# A minibinder against a Paenibacillus AadA-domain protein

A surface that mixes hydrophobic patches with charged side chains poses a double problem: a binder has to cover the nonpolar parts without stranding a charge or pressing like charges together. The target here, the adenylyltransferase AadA C-terminal domain-containing protein from Paenibacillus, presented such a surface across its helices and loops.

Target sequence: MKWNAYWGKQAASVLKHYPGEDERTVEYTVLSLAKIVYGMDCLHMATRAAAGQYALSVLPPRWHKLIREALRINRIRSSTSYYESEQARTEEMRQFIRYVIDYCEIKRIEEEQPSVTELADGT

Starting minibinder, 83 residues: YAIVERHYRRLQAAIAAAGGDSARILQEILRFKDEVQEAYPRIEFSSEEARREFMRSVRRALGAAFRVLRRARDAEEAEEEEQ

Co-folded model of the target and the binder:
Amino acid sequence: MKWNAYWGKQAASVLKHYPGEDERTVEYTVLSLAKIVYGMDCLHMATRAAAGQYALSVLPPRWHKLIREALRINRIRSSTSYYESEQARTEEMRQFIRYVIDYCEIKRIEEEQPSVTELADGT
Amino acid sequence: YAIVERHYRRLQAAIAAAGGDSARILQEILRFKDEVQEAYPRIEFSSEEARREFMRSVRRALGAAFRVLRRARDAEEAEEEEQ
């Protein structure tokens, strides 16, 4: 009974306290967020690999370990994780999600600068 | 581009149905990204300007959806701290 309410409350956000997310979920989430960053900056849709490499070039070093982990999973060559546990990897992914949310909001604010509004005639 | 408008309407409806569930909202945003990814190479843009305008509309949709996600996460965190 109680565990059903727990699951319903924290479905995919079981990310917060779930023992860990599998490699497929980490790859999908991290590289999808990288594609969104790429789209925000470049106005194109990138492949998973290209988006990951772009994110390594423009995002702070703090995120590089997680991005390299996602790229590792995307490649078929290696199974050795950069993380000590699935739980540590999942927590870093949750922090990256928050970072990308903020990233998108900052980009929106920059595009809505008053200088653009001041270019409108008739006011 | 009717196909993108259909996907965007679906995103808005799904976010509304999520009722402030931040995990569900994130899932729907990533699904929308997948839908755009699938459609994008199939679109015959009349010009580069048309392509850029398409991507700007996608960017606006994602931005709006991420703002809803942020509010949902902030509300969940505030609720947790009050317990």

All structures and binding effects described here were computed, and none was measured. The binder met the target with its second and third helices. Each step applied one or two edits to the parent, meaning the best design up to that point.

## The target's Ile101 and Tyr28 patches

Step 1 changed binder Ala23 to Met and Arg70 to Met. Ala23 had rested against target Ala12, while Arg70 had lain on target Ile101 and formed a salt bridge with Asp102. The variant was predicted to bind worse and was dropped. Met23 found no lasting partner, Met70 only grazed target Ile101, and the binder shifted. The lost packing and salt bridge may have outweighed a new bridge from binder Arg67 to target Glu105, but neither edit could be blamed alone.

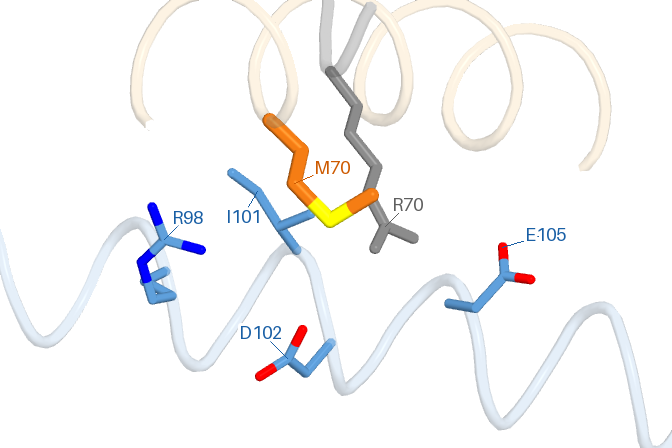
Binder Arg70 to Met near target Ile101 and Asp102, with the old side chain gray, the new one orange and target residues blue. Dashes in these pictures mark polar contacts in a single prediction; the text follows the consensus of the predictions, so the two can differ.

Step 2 combined Arg73 to Phe with Glu80 to Gln. Binder Arg73 had sat close to the like charges of target Arg94 and Arg98, and Glu80 had no stable contact. The design ranked about level with the parent, which was retained. Phe73 packed against target Leu15, Ile97, Arg98 and Ile101, while Gln80 stayed free. These contacts did not explain the absence of a gain.

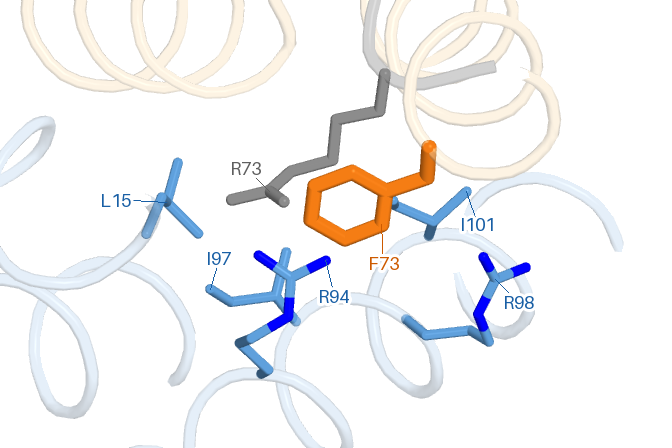
Binder Arg73 to Phe among target Leu15, Ile97, Arg98 and Ile101.

Step 3 changed binder Leu30 to Met in helix 2. The leucine had touched target Tyr28, Thr29 and Ser32, with a backbone hydrogen bond to Tyr28. Predicted binding hardly moved, and the edit was not kept. Methionine lost the hydrogen bond but covered the same residues, suggesting that either nonpolar side chain could fill this space.

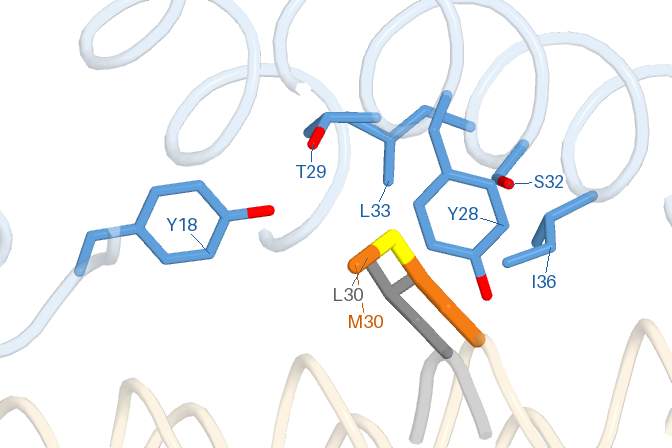
Binder Leu30 to Met beside target Tyr28, Thr29 and Ser32.

## The target's Leu43 loop and Arg98 flank

In step 4, the edit was Arg51 to His in binder helix 3. The arginine had hydrogen-bonded to the backbone of target Leu43 and leaned on His44. This was computed to be highly unfavorable and was discarded. No reliable binding arrangement emerged, so there were no new contacts to inspect. A short, rigid ring may have fitted poorly beside the loop, but the cause remained uncertain.

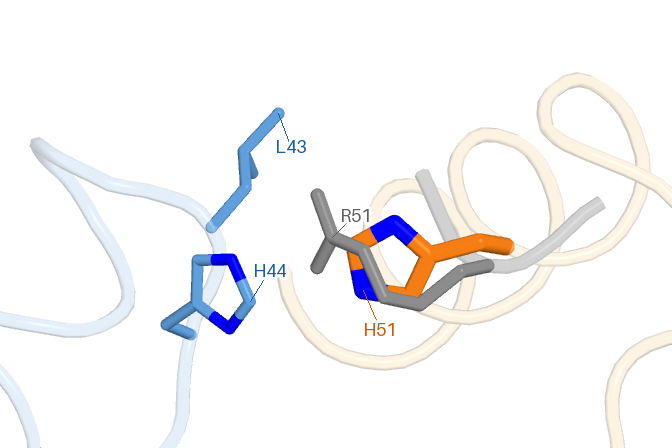
Binder Arg51 to His, overlaid on the parent's pose beside target Leu43 and His44.

Step 5 changed binder Arg73 to Lys, again next to target Arg94 and Arg98. The variant ranked far worse and was set aside. It could not be placed on the target with confidence. Lysine preserved a positive charge near two others, but arginine carried that charge too, so repulsion alone did not explain the loss.

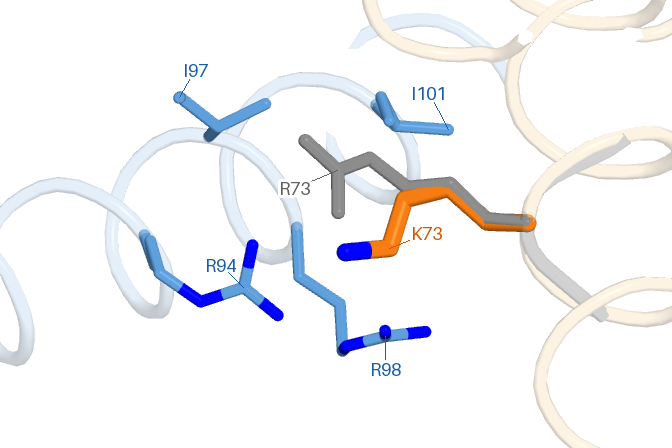
Binder Arg73 to Lys, overlaid on the parent's pose near target Arg94 and Arg98.

Step 6 changed binder Met55 to Gln, where the methionine had nestled against target Leu43, His44 and Met45. The edit was predicted to weaken binding greatly and was rejected. The modelled complex was too uncertain to interpret. Since glutamine is similar in length but polar, the likely cost was the loss of a hydrophobic contact with the loop.

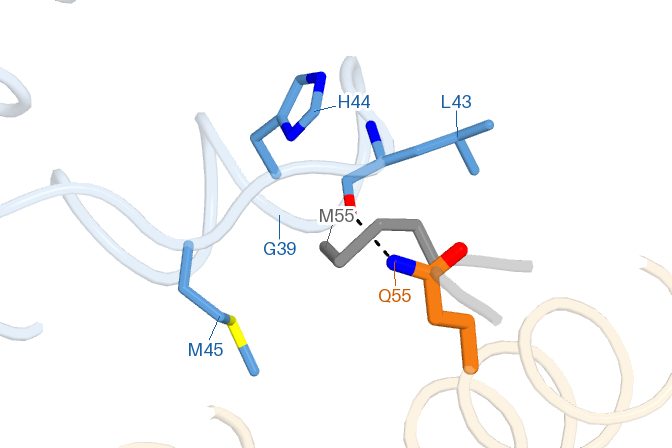
Binder Met55 to Gln at target Leu43, His44 and Met45.

Step 7 made the binder edit Arg73 to Phe on its own, removing the charge near target Arg94 and Arg98. It was computed to be roughly neutral, and the parent stood. The ring contacted target Arg94, Ile97, Arg98 and Ile101, but the binder moved, rearranging its contacts with target Leu43 and losing one with Met45. Accommodating the bulky ring may have cost as much as it gained.

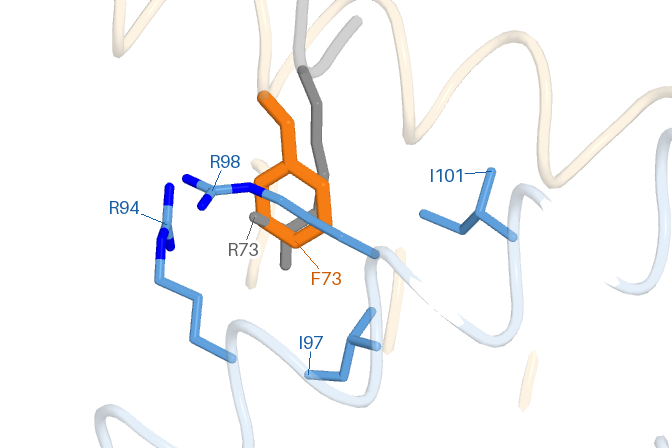
Binder Arg73 to Phe with target Arg94, Ile97, Arg98 and Ile101.

Step 8 changed binder Arg73 to His, facing the same pair of target arginines. This design was predicted to bind better and became the parent. His73 lay against target Arg98, while binder Ala23, Leu26 and Gln27 all gained contact with target Tyr18. Histidine is mostly uncharged, unlike arginine or lysine, and smaller than phenylalanine, so it plausibly relieved repulsion while letting helix 2 settle.

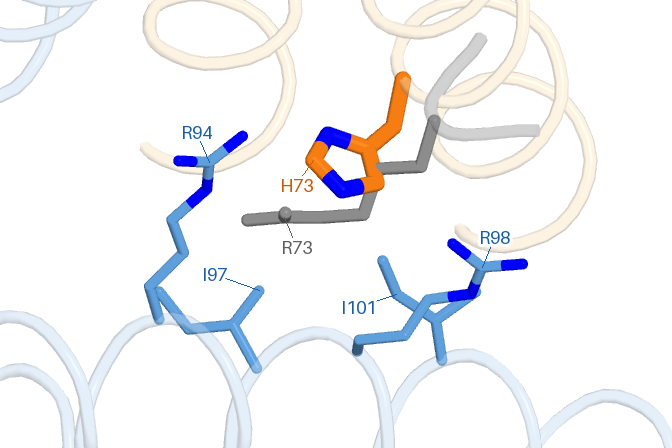
Binder Arg73 to His near target Arg94, Arg98 and Ile101.

Step 9 paired Met55 to Gly with Phe66 to Tyr. Binder Met55 had covered the target's Leu43 loop, and Phe66 had sat among target Leu33, Ile36, Ile101 and Cys104. Together the edits were predicted to impair binding severely, and neither was kept. No dependable pose resulted. Glycine removes a side chain and tends to destabilize helices, while tyrosine would bring a hydroxyl into nonpolar surroundings; either could have been responsible.

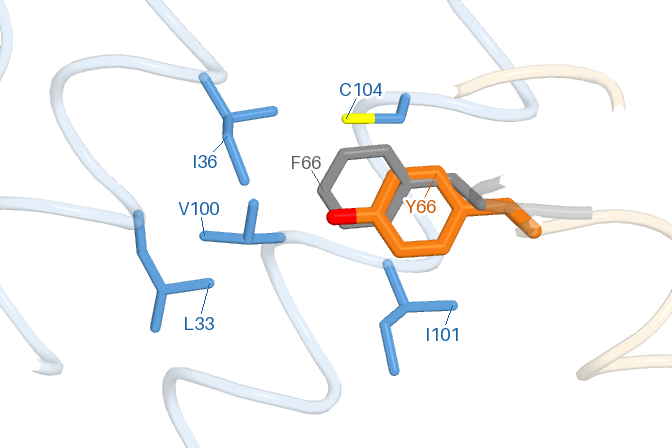
Binder Phe66 to Tyr among target Leu33, Ile36, Ile101 and Cys104.

Step 10 changed binder Tyr40 to Asp and Glu80 to Ser. Tyr40 had hydrogen-bonded to target His44 and covered Met45, and in this parent Glu80 had touched target Gln10. The result ranked far worse, leaving the parent in place. Asp40 scarcely reached target Met45, and Ser80 had no regular partner. A short, charged side chain beside methionine was a plausible liability, although the edits were not separated.

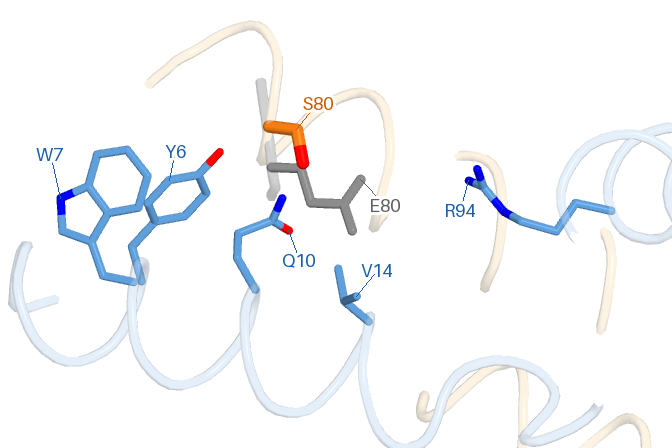
Binder Glu80 to Ser near target Trp7, Gln10 and Val14.

## Along binder helix 3

Step 11 changed binder Gly63 to Phe, at a position that had made only glancing contact with target Met40. The edit was predicted to strengthen binding and was carried forward. Phe63 packed against target Met40, Lys107 and Arg108, although some contacts elsewhere disappeared, including a salt bridge from binder Arg60 to target Glu111. The ring probably filled vacant space between the methionine and the hydrocarbon stems of the basic residues. Replacing glycine may also have steadied the helix.

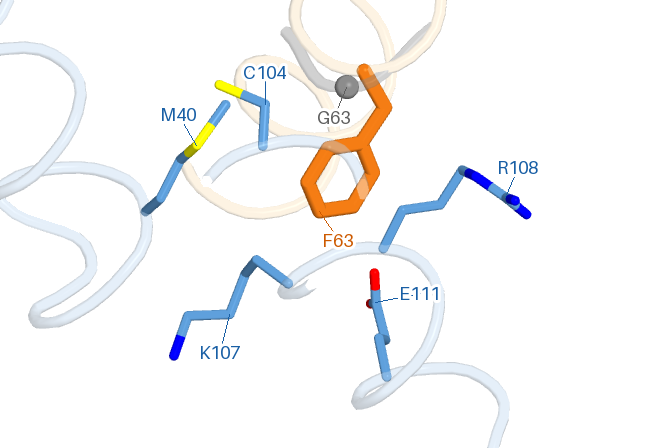
Binder Gly63 to Phe beside target Met40, Lys107 and Arg108.

Step 12 combined Tyr1 to Asn with His73 to Ile. Binder Tyr1 had no persistent contact, and His73 by then rested on target Ile101. The pair ranked better, and both edits entered the parent. Asn1 remained unengaged, Ile73 met target Val14, and binder Gln27 and Leu62 regained contact with target Tyr18 and Ile36, respectively. A compact hydrophobic contact at position 73 offered one explanation, but a contribution from Asn1 could not be excluded.

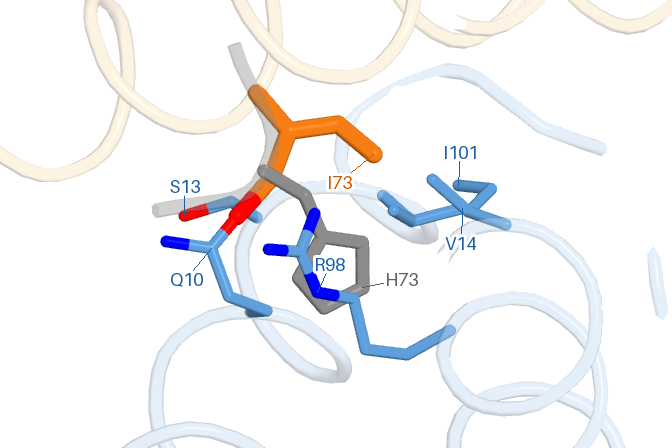
Binder His73 to Ile near target Val14, Arg98 and Ile101.

## The surrounding loop and helix contacts

Step 13 changed binder Tyr40 to Gln and Arg51 to Ala. Tyr40 had lain on target Met45, and Arg51 had hydrogen-bonded to target His44 and the Leu43 backbone. The variant was predicted to bind about as well as the parent and was not adopted. Gln40 only brushed target Met45, and Ala51 made no lasting contact. The arginine's hydrogen bonds thus appeared dispensable in this background, despite the earlier result with histidine.

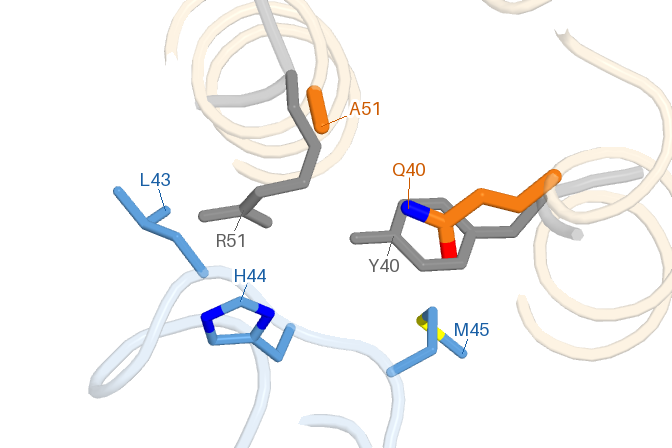
Binder Arg51 to Ala and Tyr40 to Gln at target Leu43, His44 and Met45.

Step 14 shortened binder Glu80 to Asp, where the glutamate had lightly touched target Ser13 and Lys16. The ranking was essentially unchanged, and the parent was kept. Asp80 formed a hydrogen bond to target Ser13, perhaps of little net value because water competes for exposed polar groups.

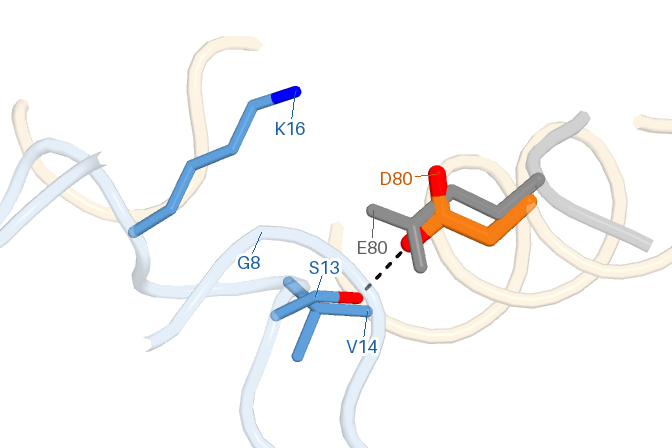
Binder Glu80 to Asp near target Ser13, Val14 and Lys16.

In step 15, binder Arg70 to Met was tested alone. The arginine still lay on target Ile101 but no longer bridged to Asp102. The edit was computed to make little difference and was left out. Met70 touched target Ile101 and Glu105, apparently substituting for the arginine's nonpolar stem. Because the parent had changed, this did not settle which edit had mattered in step 1.

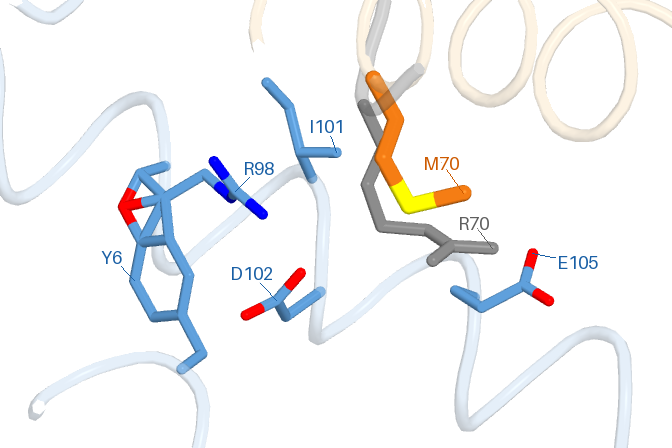
Binder Arg70 to Met beside target Ile101, Asp102 and Glu105.

Step 16 trimmed binder Ile73 to Val at its contact with target Val14. Predicted binding stayed about the same, and isoleucine remained. Valine kept that contact and also reached target Arg98, consistent with either compact, uncharged side chain suiting the position.

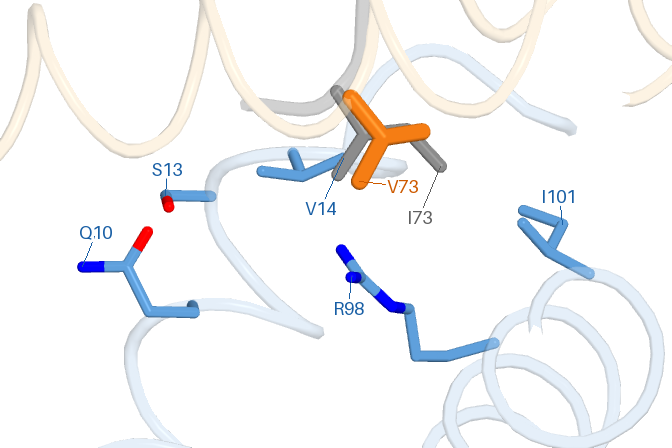
Binder Ile73 to Val near target Val14 and Arg98.

Step 17 joined Ser22 to Asp with Leu30 to His. Binder Ser22 had lacked a regular partner, while Leu30 had covered target Tyr28, Thr29 and Ser32. The design ranked alongside the parent and did not replace it. Asp22 hydrogen-bonded to the backbone of target Leu15, and His30 bonded to target Tyr18 and Ser32 while extending its packing to Leu33. The cost of stripping water from these polar groups may have cancelled the new bonds.

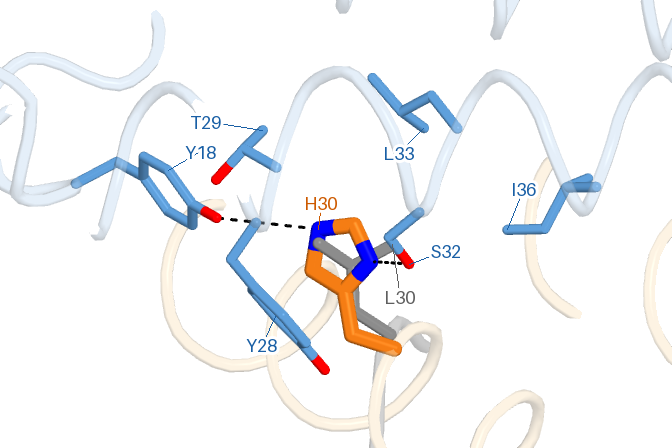
Binder Leu30 to His among target Tyr18, Tyr28, Ser32 and Leu33.

Step 18 changed binder Arg51 to Lys, replacing the group that hydrogen-bonded to target Leu43 and His44. The edit was predicted neither to improve nor to impair binding appreciably, and it was not retained. Lys51 held no steady contact, again suggesting that this parent did not depend on those bonds.

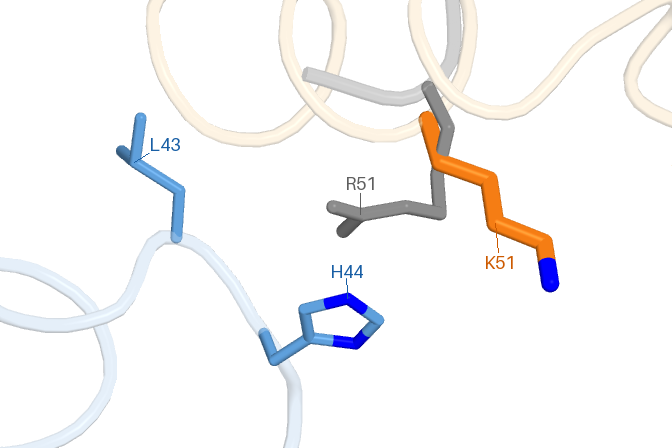
Binder Arg51 to Lys beside target Leu43 and His44.

Step 19 reversed a charge with binder Glu80 to Arg, at the faint contact with target Ser13 and Lys16. Computed binding was much the same, so the parent stayed. Arg80 did not engage the target, which probably made its charge unimportant.

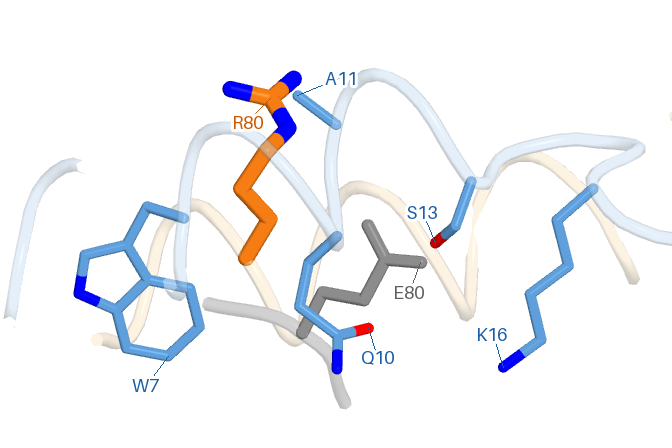
Binder Glu80 to Arg near target Gln10, Ser13 and Lys16.

## The interface as a whole

The best design came from step 12 and differed from the start by Tyr1 to Asn, Gly63 to Phe and Arg73 to Ile, the last by way of histidine. It was predicted to bind far better than the starting design, with a confidently modelled interface.

Final sequence: NAIVERHYRRLQAAIAAAGGDSARILQEILRFKDEVQEAYPRIEFSSEEARREFMRSVRRALFAAFRVLRRAIDAEEAEEEEQ

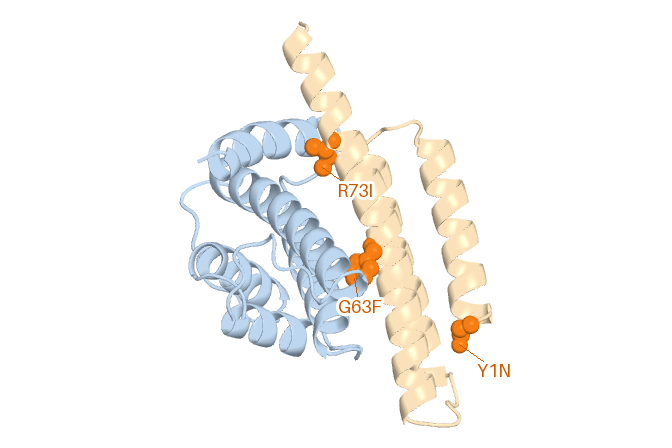
The final complex, with the target pale blue, the binder pale orange and side chains that differ from the start as orange spheres.

The predictions favored a hydrophobic stripe along binder helix 3: Met55 on the target's Leu43 loop, Leu62 and Phe66 over target Ile36 and its neighbors, and an aromatic ring at position 63 against target Met40. Binder position 73 fared best with an uncharged side chain of modest size, such as isoleucine or valine. On helix 2, binder Leu30 covered target Tyr28 and tolerated replacement, while the unedited Lys33, Asp34 and Gln37 hydrogen-bonded to target Ser32, Tyr28 and Lys35, respectively.

The predictions disfavored binder Gln55, Lys73 and His51, each tested alone on the starting design. They also disfavored Gly55 with Tyr66, Asp40 with Ser80 and, less strongly, Met23 with Met70, although these were judged as pairs. Added hydrogen bonds from binder positions 22, 30 and 80 brought no clear computed gain. Overall, the models favored filling nonpolar space and keeping positive charge away from target Arg94 and Arg98.